# Substitutions in a minibinder against a bacterial thioesterase-like protein

The starting design is a 94-residue minibinder modelled against a bacterial fluoroacetyl-CoA-specific thioesterase-like domain-containing protein. Every structure and binding effect here is computed, not measured.

Target sequence: METGLTYTSTVTVSEENIAATMGSGDLEVFATPAMVALMENAAMNAVVGELPEGATTVGAMMNTTHIKPSAMGDTVSATAVLKEVEGRKLTFEVHAKDSKGVIGEGMHVRYIVDREKFMSKLS

Starting design: QQRRRSSFRFGGETITRNMFRRLFQDAKDYAVNGMSEETAREQTLSFARRKGVKDPEALVDLMMKAAELLRKHPGINVNSERDVDRAFEYFADQ

The two are predicted to dock like this:
């Protein structure tokens, strides 16, 4: 798996993903946990096409800022770029932006796991 | 006895399950999440070229058909392995 793999995920700010609805705040603005979920989705999709059959990735760390609000109806995108590969550990740079520019940026870590093996350990 | 396919043929290309998962994400972002058609096409083309397929436009055509499916069936969850499997088999049967 080579560094530089990238994906951009997109969402529209709506009733489902504002802070008031998600419980992360009481304003009708794009929620920080929704931005984090979008960043995770981008990282997952950046590498999914390169995984062995039966493998997936699971998130382990997210360290990001969220420095600007995004309004109802705006389009938010998150881009992940694979920066480092250490065995099954994958490190991504992540950023998110809306129609007015960058709203957050940081680093994210995921681990390659076997789907069946990972799920079997939950019971 | 049910067979589970590991791949199917589309436009002269072999589509694996992981390739389909990846295309299905572009399709969702385009169909539902506000991504422009141009961005979705380019992101799919970039993926197809990285995979070294013979005809990258075939993967774009499949992504666009998957977007139509998602618009018609808004309950499909592209992150659900069950829903991905169902969509994969649907296109494999076409």

The binder's first two helices and the loop between them lie across a target strand running from Leu5 to Thr12, and across a target helix bearing Asn41, Asn45, Val48, Gly49 and Glu50. Binder helix 1 also reaches the target loop from Leu51 to Glu53, while Glu81 on binder helix 4 forms a salt bridge with target Arg115.

All substitutions are in the binder. Each variant is built on and compared with the template, meaning the best design at that point.

## Helix 1 and the loop that follows

The first variant combines Gln25Phe and Asn33Asp. Binder Gln25 hydrogen-bonds to target Asn45, and binder Asn33 to the backbone of target Thr10. There is reason to expect that the pair weakens binding.

Phe25 rests against target Met44 and Asn45, and Asp33 stays beside target Thr10 and Val11, but both hydrogen bonds are gone. Neither new side chain can donate a hydrogen bond as an amide does, so either could be responsible.

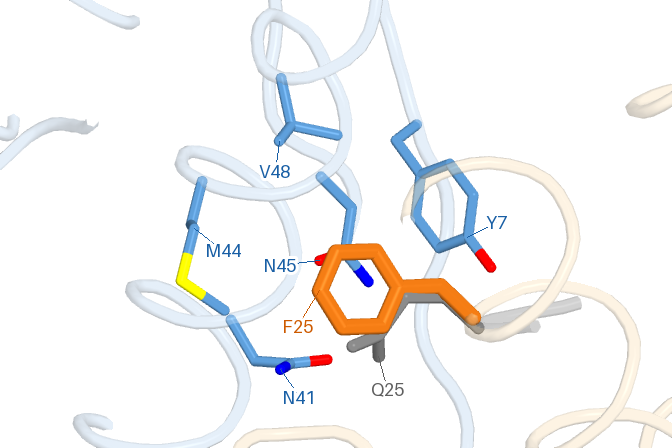
Gln25Phe near target Tyr7, Met44 and Asn45, with the old side chain in gray, the new one in orange and target residues in blue. In every panel, a dashed line is a polar contact in that particular model; only those that persist from model to model count as bonds in the text.

Asn33Asp is next paired with Arg22Val, which replaces an arginine lying against target Tyr7 and Val48. Per the model, binding moves downward relative to the template.

Val22 only grazes the target, Asp33 again lacks the bond to target Thr10, and binder Gln25 loses its backbone hydrogen bond to target Tyr7. Valine may be too short to span the target's strand and helix, though its effect is not isolated.

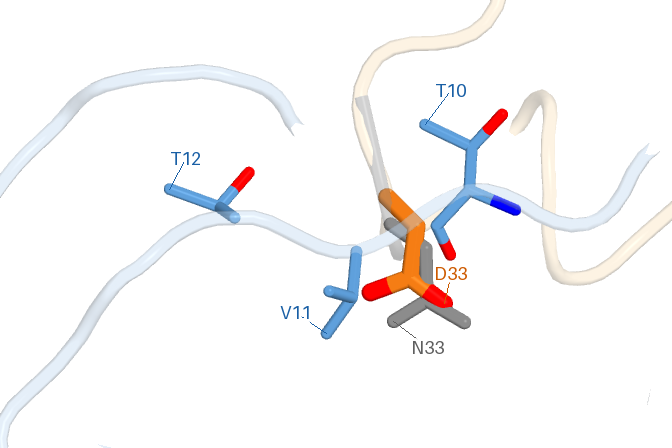
Asn33Asp beside target Thr10, Val11 and Thr12.

## Helix 2 and the surrounding positions

Thr39Ile changes a helix 2 residue that has no lasting contact with the target. If it is introduced, the predicted verdict for binding is essentially no change.

Ile39 also stays clear of the target, which probably explains the result. Binder Asn18 gains contact with target Val48, but the substitution is not kept.

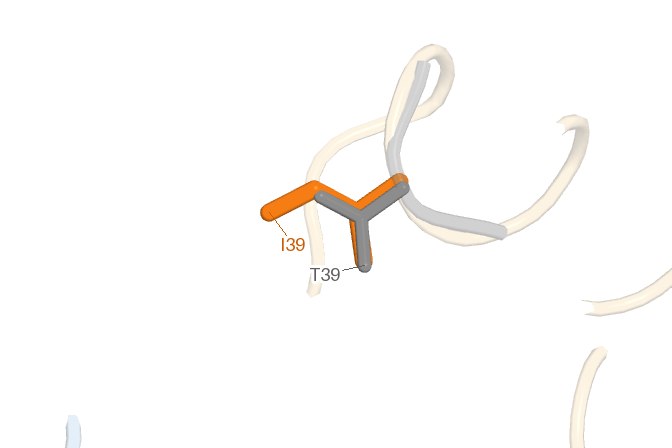
Thr39Ile, with no target residue near enough to draw.

Arg22Asn and Phe47Ile replace the arginine over target Tyr7 and Val48 and the ring resting on target Gly49. There is reason to expect much weaker binding from this variant.

The prediction finds no reliable placement for the binder, so new contacts cannot be read. A glycine leaves backbone exposed for a flat ring to cover, which isoleucine may do poorly, but shortening the arginine could matter as much.

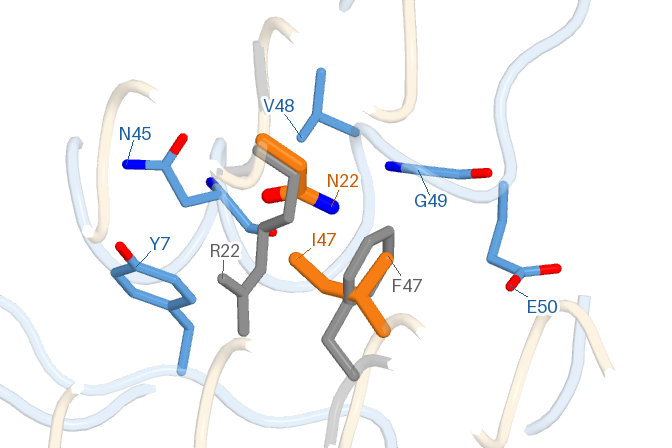
Arg22Asn and Phe47Ile with target Tyr7, Val48 and Gly49.

Asn79Phe alters a binder loop residue that just brushes target Asn41 and Met44. Per the model, binding falls far below that of the template.

Phe79 settles against target Leu38 and Asn41, and contacts shift elsewhere. The binder gains a hold on target Glu53, but its Asn18, Arg22 and Met35 lose contacts with target Leu51, Val48 and Thr10, respectively. Making room for the ring seems to displace the binder.

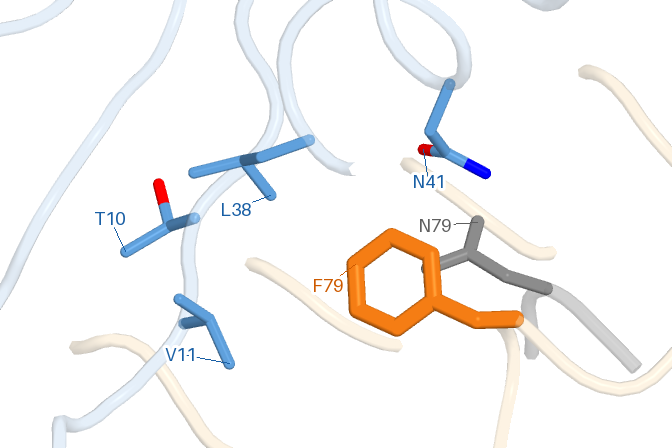
Asn79Phe near target Leu38 and Asn41, with the old binder laid onto the new pose.

Arg21Thr comes with Met35Asn. Binder Arg21 touches target Val48 close to the like charge of target Arg115, and binder Met35 leans on target Thr10. If both are introduced, the computed verdict is impaired binding.

Thr21 keeps the contact with target Val48, Asn35 hardly reaches target Thr10, and binder Asn79 gains a hydrogen bond to target Asn41. Any relief of charge repulsion may be outweighed by the shorter reach at binder position 35.

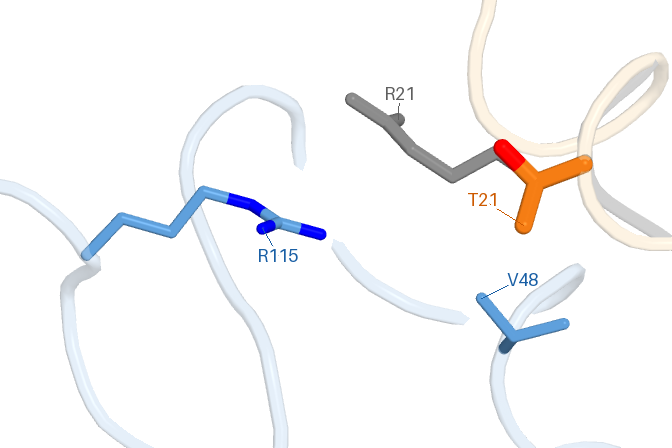
Arg21Thr beside target Val48 and Arg115.

Met35His changes the same neighbor of target Thr10, this time alongside Lys51Tyr. Binder Lys51 hydrogen-bonds to the backbone of target Gly49 and forms a salt bridge with target Glu50. The pair can be expected to weaken binding greatly.

His35 touches target Thr10 and hydrogen-bonds to it, whereas Tyr51 merely lies against target Gly49. Losing the lysine's polar interactions is the likelier cause, although this variant alone cannot show that.

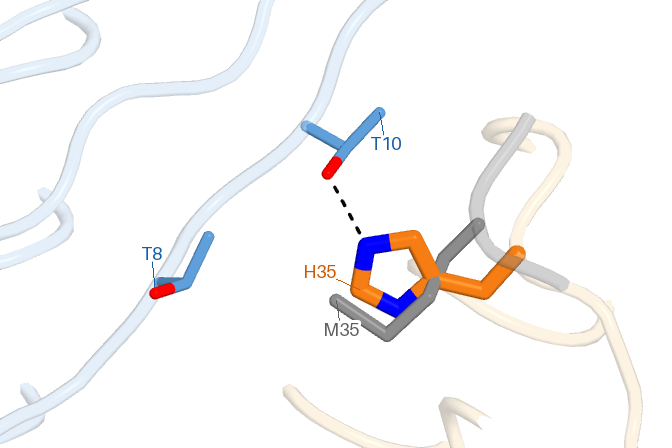
Met35His beside target Thr8 and Thr10.

## The target strand and the binder's periphery

Asn18Leu and Asp29Asn both fall in helix 1. Binder Asn18 hydrogen-bonds to the backbone of target Leu51, and binder Asp29 to target Tyr7. Per the model, binding moves neither up nor down appreciably, and the template stays.

Leu18 gives up its hydrogen bond. Asn29 keeps the bond to target Tyr7, adds others to target Thr8 and Thr10, and touches Ser9 between them. A gain on the strand may offset a loss at the target loop.

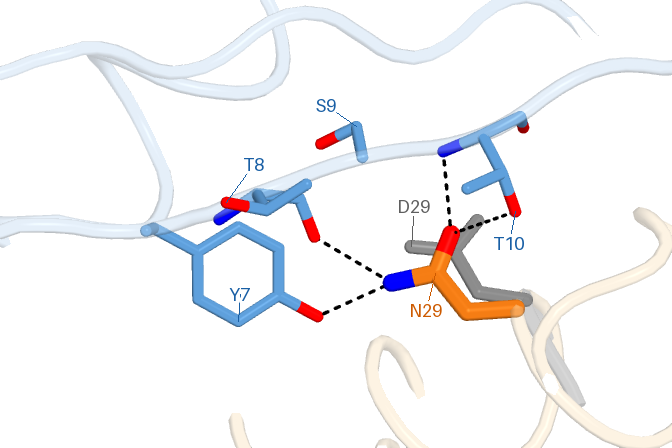
Asp29Asn along target Tyr7, Thr8, Ser9 and Thr10.

Asp29Trp replaces the same partner of target Tyr7 on its own. With it, the predicted verdict for binding is impairment.

Trp29 still hydrogen-bonds to target Tyr7 and spreads over target Ser9, Thr10 and Leu38. Binder Met35 loses target Thr10, while new bonds form to target Pro52 and Glu53. The added contacts do not explain the decline, though the bulky ring may crowd the neighboring binder loop.

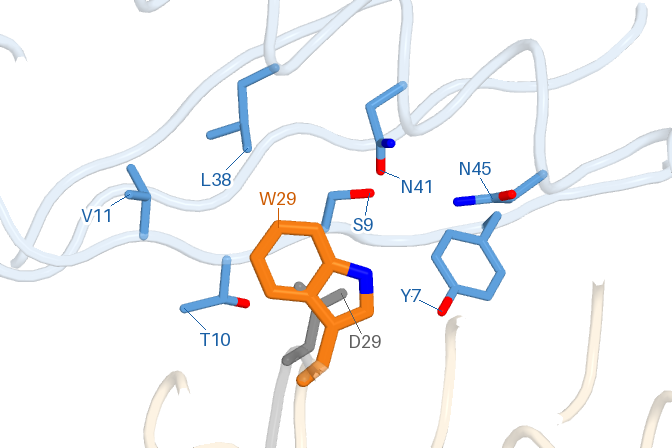
Asp29Trp among target Tyr7, Ser9, Thr10 and Leu38.

Lys72Glu reverses a charge on helix 3, at a position that does not consistently meet the target. There is reason to expect binding that is neither stronger nor weaker.

Glu72 likewise finds no partner and is probably too distant to matter. Contacts gained elsewhere, with target Thr10, Val48 and Glu53, bring no evident benefit, and the substitution is dropped.

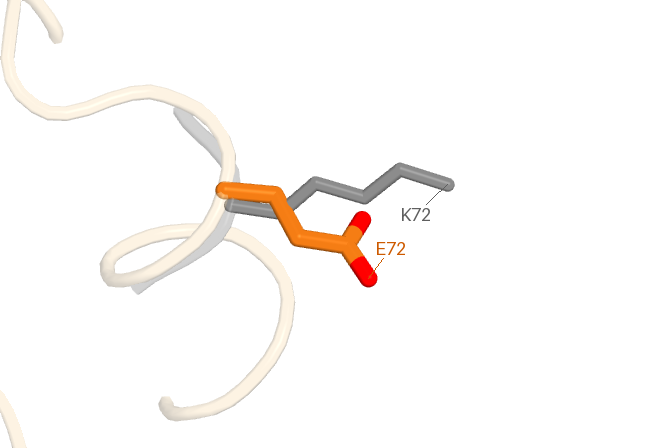
Lys72Glu, with no target residue within drawing distance.

## Charged side chains on helices 1 and 2

Arg50Phe is combined with Asn79Asp. Binder Arg50 lies against target Leu5, and binder Asn79 skims target Asn41 and Met44. Per the model, binding moves sharply downward.

No dependable pose emerges. Phenylalanine might seem a natural partner for leucine, but without contacts to inspect, neither the ring nor the new negative charge can be singled out.

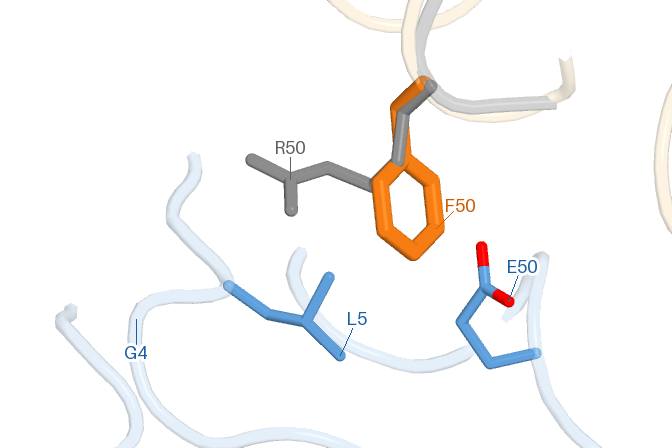
Arg50Phe near target Gly4, Leu5 and Glu50, with the variant laid onto the earlier design's pose.

Arg21Asp and Arg22Val replace adjacent arginines that both touch target Val48, the first near target Arg115 and the second also on target Tyr7. If they are introduced, the predicted verdict is severe impairment of binding.

The binder's placement is again uncertain. Aspartate could in principle attract target Arg115, but two short side chains probably leave target Val48 poorly covered.

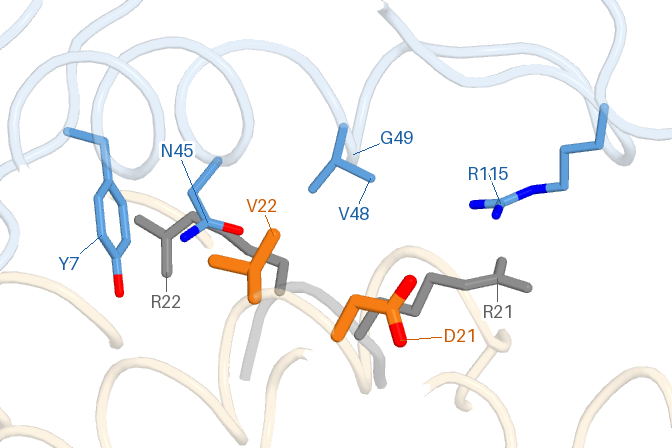
Arg21Asp and Arg22Val with target Tyr7, Val48 and Arg115.

Lys51Tyr now appears alone, replacing the lysine that engages target Gly49 and Glu50. There is reason to expect that it makes binding much weaker.

Tyr51 touches target Gly49 with neither the hydrogen bond nor the salt bridge, and a new bond from binder Arg22 to the backbone of target Asn45 does not compensate. This substitution could by itself account for the earlier result with Met35His.

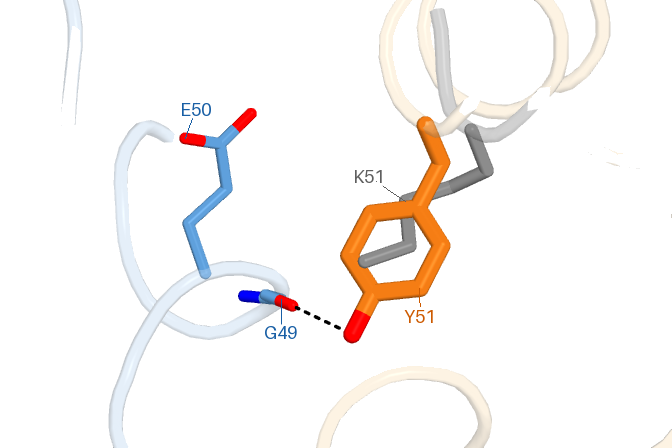
Lys51Tyr beside target Gly49 and Glu50.

Lys51Asn puts a short amide in place of the same lysine. Modelled binding moves downward from the template.

Asn51 hydrogen-bonds to target Glu50 but lacks the charge pair and the bond to target Gly49. Keeping a polar link may be why it costs less than tyrosine. Together, the variants suggest that this site favors both reach and positive charge.

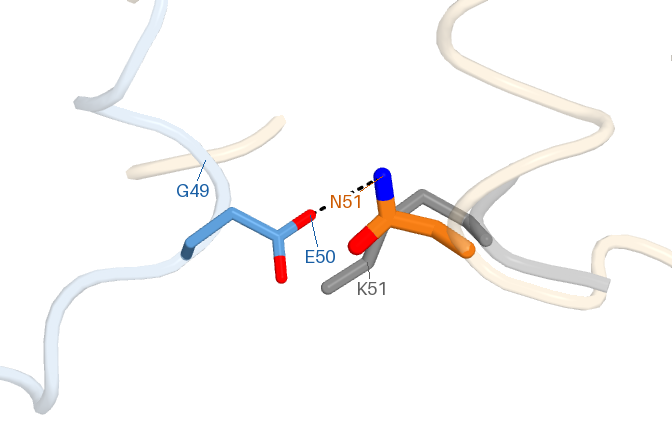
Lys51Asn beside target Gly49 and Glu50.

Asp26Ala trims a helix 1 residue that presses against target Tyr7 and hydrogen-bonds to it through both side chain and backbone. If it is introduced, the predicted verdict for binding is a large improvement, and this variant becomes the template.

Ala26 makes only slight contact with target Tyr7. Elsewhere, binder Thr16 bonds to target Glu53, and binder Asn18 gains target Val48 and the backbone of Pro52. These gains also occur in poorer variants, so they are an unlikely explanation. More plausibly, stripping water from a carboxylate beside the tyrosine costs more than its hydrogen bond repays.

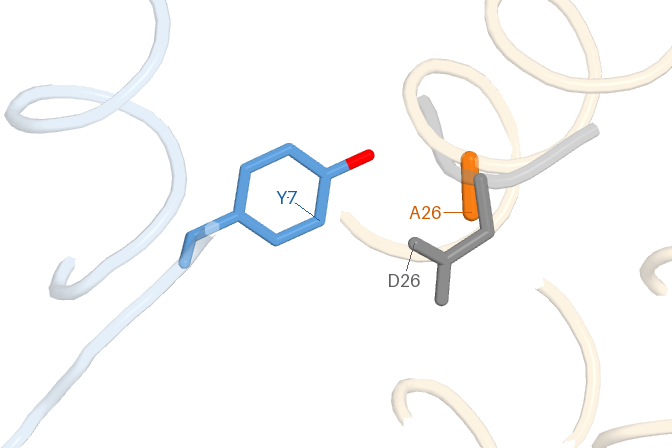
Asp26Ala beside target Tyr7.

## Around target Thr8 and Thr10

On the template carrying Ala26, Arg22Val is paired with Gln43Asn. Binder Arg22 covers target Tyr7 and Val48, while binder Gln43 touches target Tyr7 and Thr8 and bonds to the latter's backbone. There is reason to expect far weaker binding.

Val22 scarcely meets the target and Asn43 has no stable contact. Binder Asn18, Arg50 and Glu81 also lose target Val48, Leu5 and Arg115, respectively. Shortening both side chains appears to loosen the wider interface.

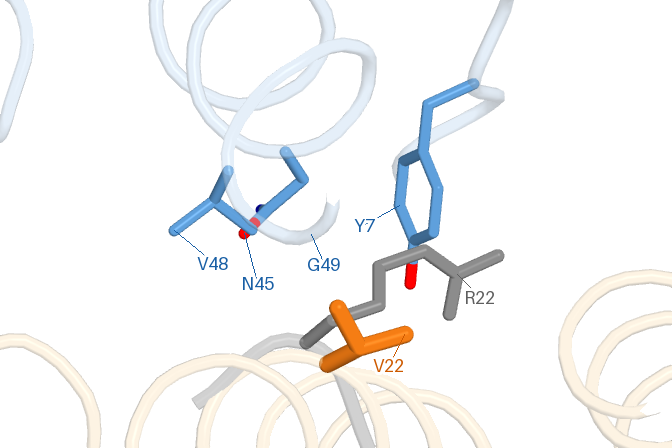
Arg22Val near target Tyr7, Asn45, Val48 and Gly49.

Met35Gln and Asn79Ser change the methionine resting on target Thr10 and the asparagine at the edge of target Asn41 and Met44. Per the model, binding moves upward, and both substitutions join Ala26 in the template.

Gln35 keeps the contact with target Thr10 and hydrogen-bonds to it and to the backbone of target Thr8. Ser79 sits clear of the target. Binder Asn33 gains a backbone bond to target Thr12, while binder Arg22, Gln25 and Gln43 give up some contact. Glutamine plausibly helps by combining methionine's reach with a polar tip, but the serine may also contribute.

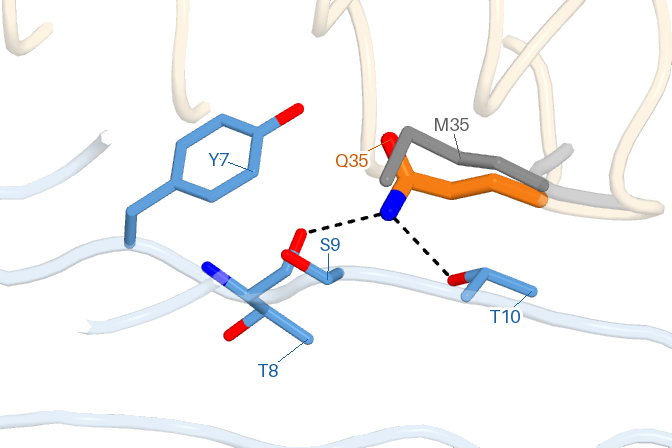
Met35Gln along target Tyr7, Thr8, Ser9 and Thr10.

Arg17Asn and Gln35Thr replace an arginine that grazes target Glu53 and the glutamine now bridging target Thr8 and Thr10. With both introduced, the computed verdict is a large impairment of binding, and neither is kept.

Asn17 lies against target Glu53 and hydrogen-bonds to it. Thr35 retains only a hydrogen bond to target Thr10, and binder Asp29 and Asn33 lose target Ser9 and Thr12, respectively. The reduced hold on the strand is a likely cause, though the two substitutions are not separated.

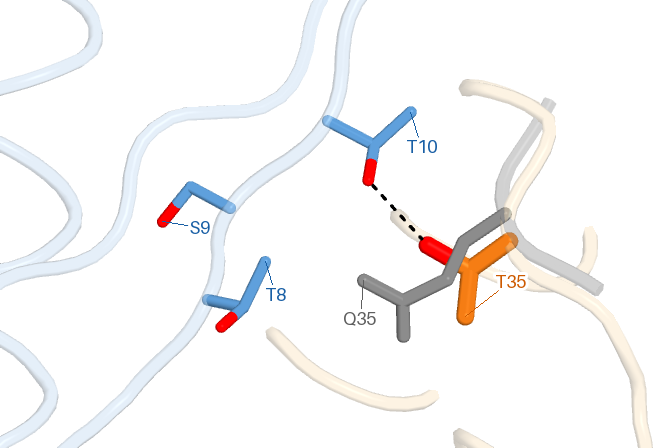
Gln35Thr beside target Thr8, Ser9 and Thr10.

## The whole interface

The best design carries Asp26Ala, Met35Gln and Asn79Ser. It is predicted to bind far better than the starting design, and its interface is modelled with confidence.

Final design: QQRRRSSFRFGGETITRNMFRRLFQAAKDYAVNGQSEETAREQTLSFARRKGVKDPEALVDLMMKAAELLRKHPGINVSSERDVDRAFEYFADQ

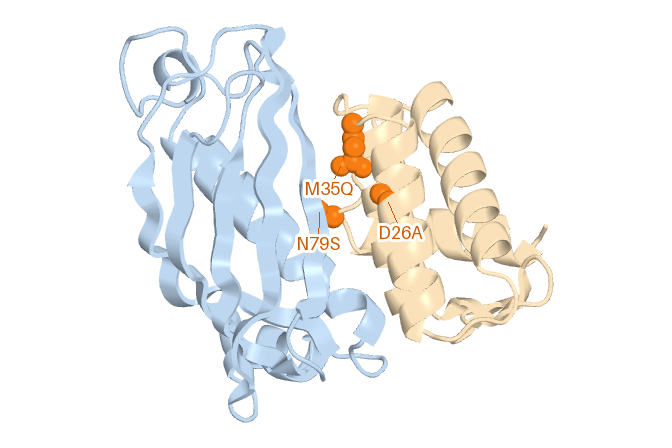
The final complex, with the target in pale blue, the binder in pale orange and the side chains that differ from the start as orange spheres.

Along the target strand, the predictions favor polar side chains that reach its backbone: binder Gln35 and Gln43 at target Thr8, and binder Asp29 and Asn33 at target Thr10. Asparagine appears tolerable at binder position 29. Beside target Tyr7, they favor a small, uncharged residue at binder position 26, where alanine gives the clearest single gain and has a backbone hydrogen bond in the final complex.

On the target helix, they favor a long, positive side chain at binder position 51 to engage target Gly49 and Glu50. They also support keeping binder Arg21, Arg22, Gln25, Phe47 and Arg50, which together cover target Val48, Asn45, Gly49, Tyr7 and Leu5, although that evidence comes only from paired substitutions. The salt bridge from binder Glu81 to target Arg115 persists but is not directly tested.

The predictions disfavor bulky aromatics at binder positions 29, 51 and 79 and, less certainly, shorter side chains at 22, 35 and 43 or aspartate at 33. Extra contacts alone, especially with target Glu53, are a poor guide to predicted binding. The favored design keeps its hold on both strand and helix and leaves room for target Tyr7.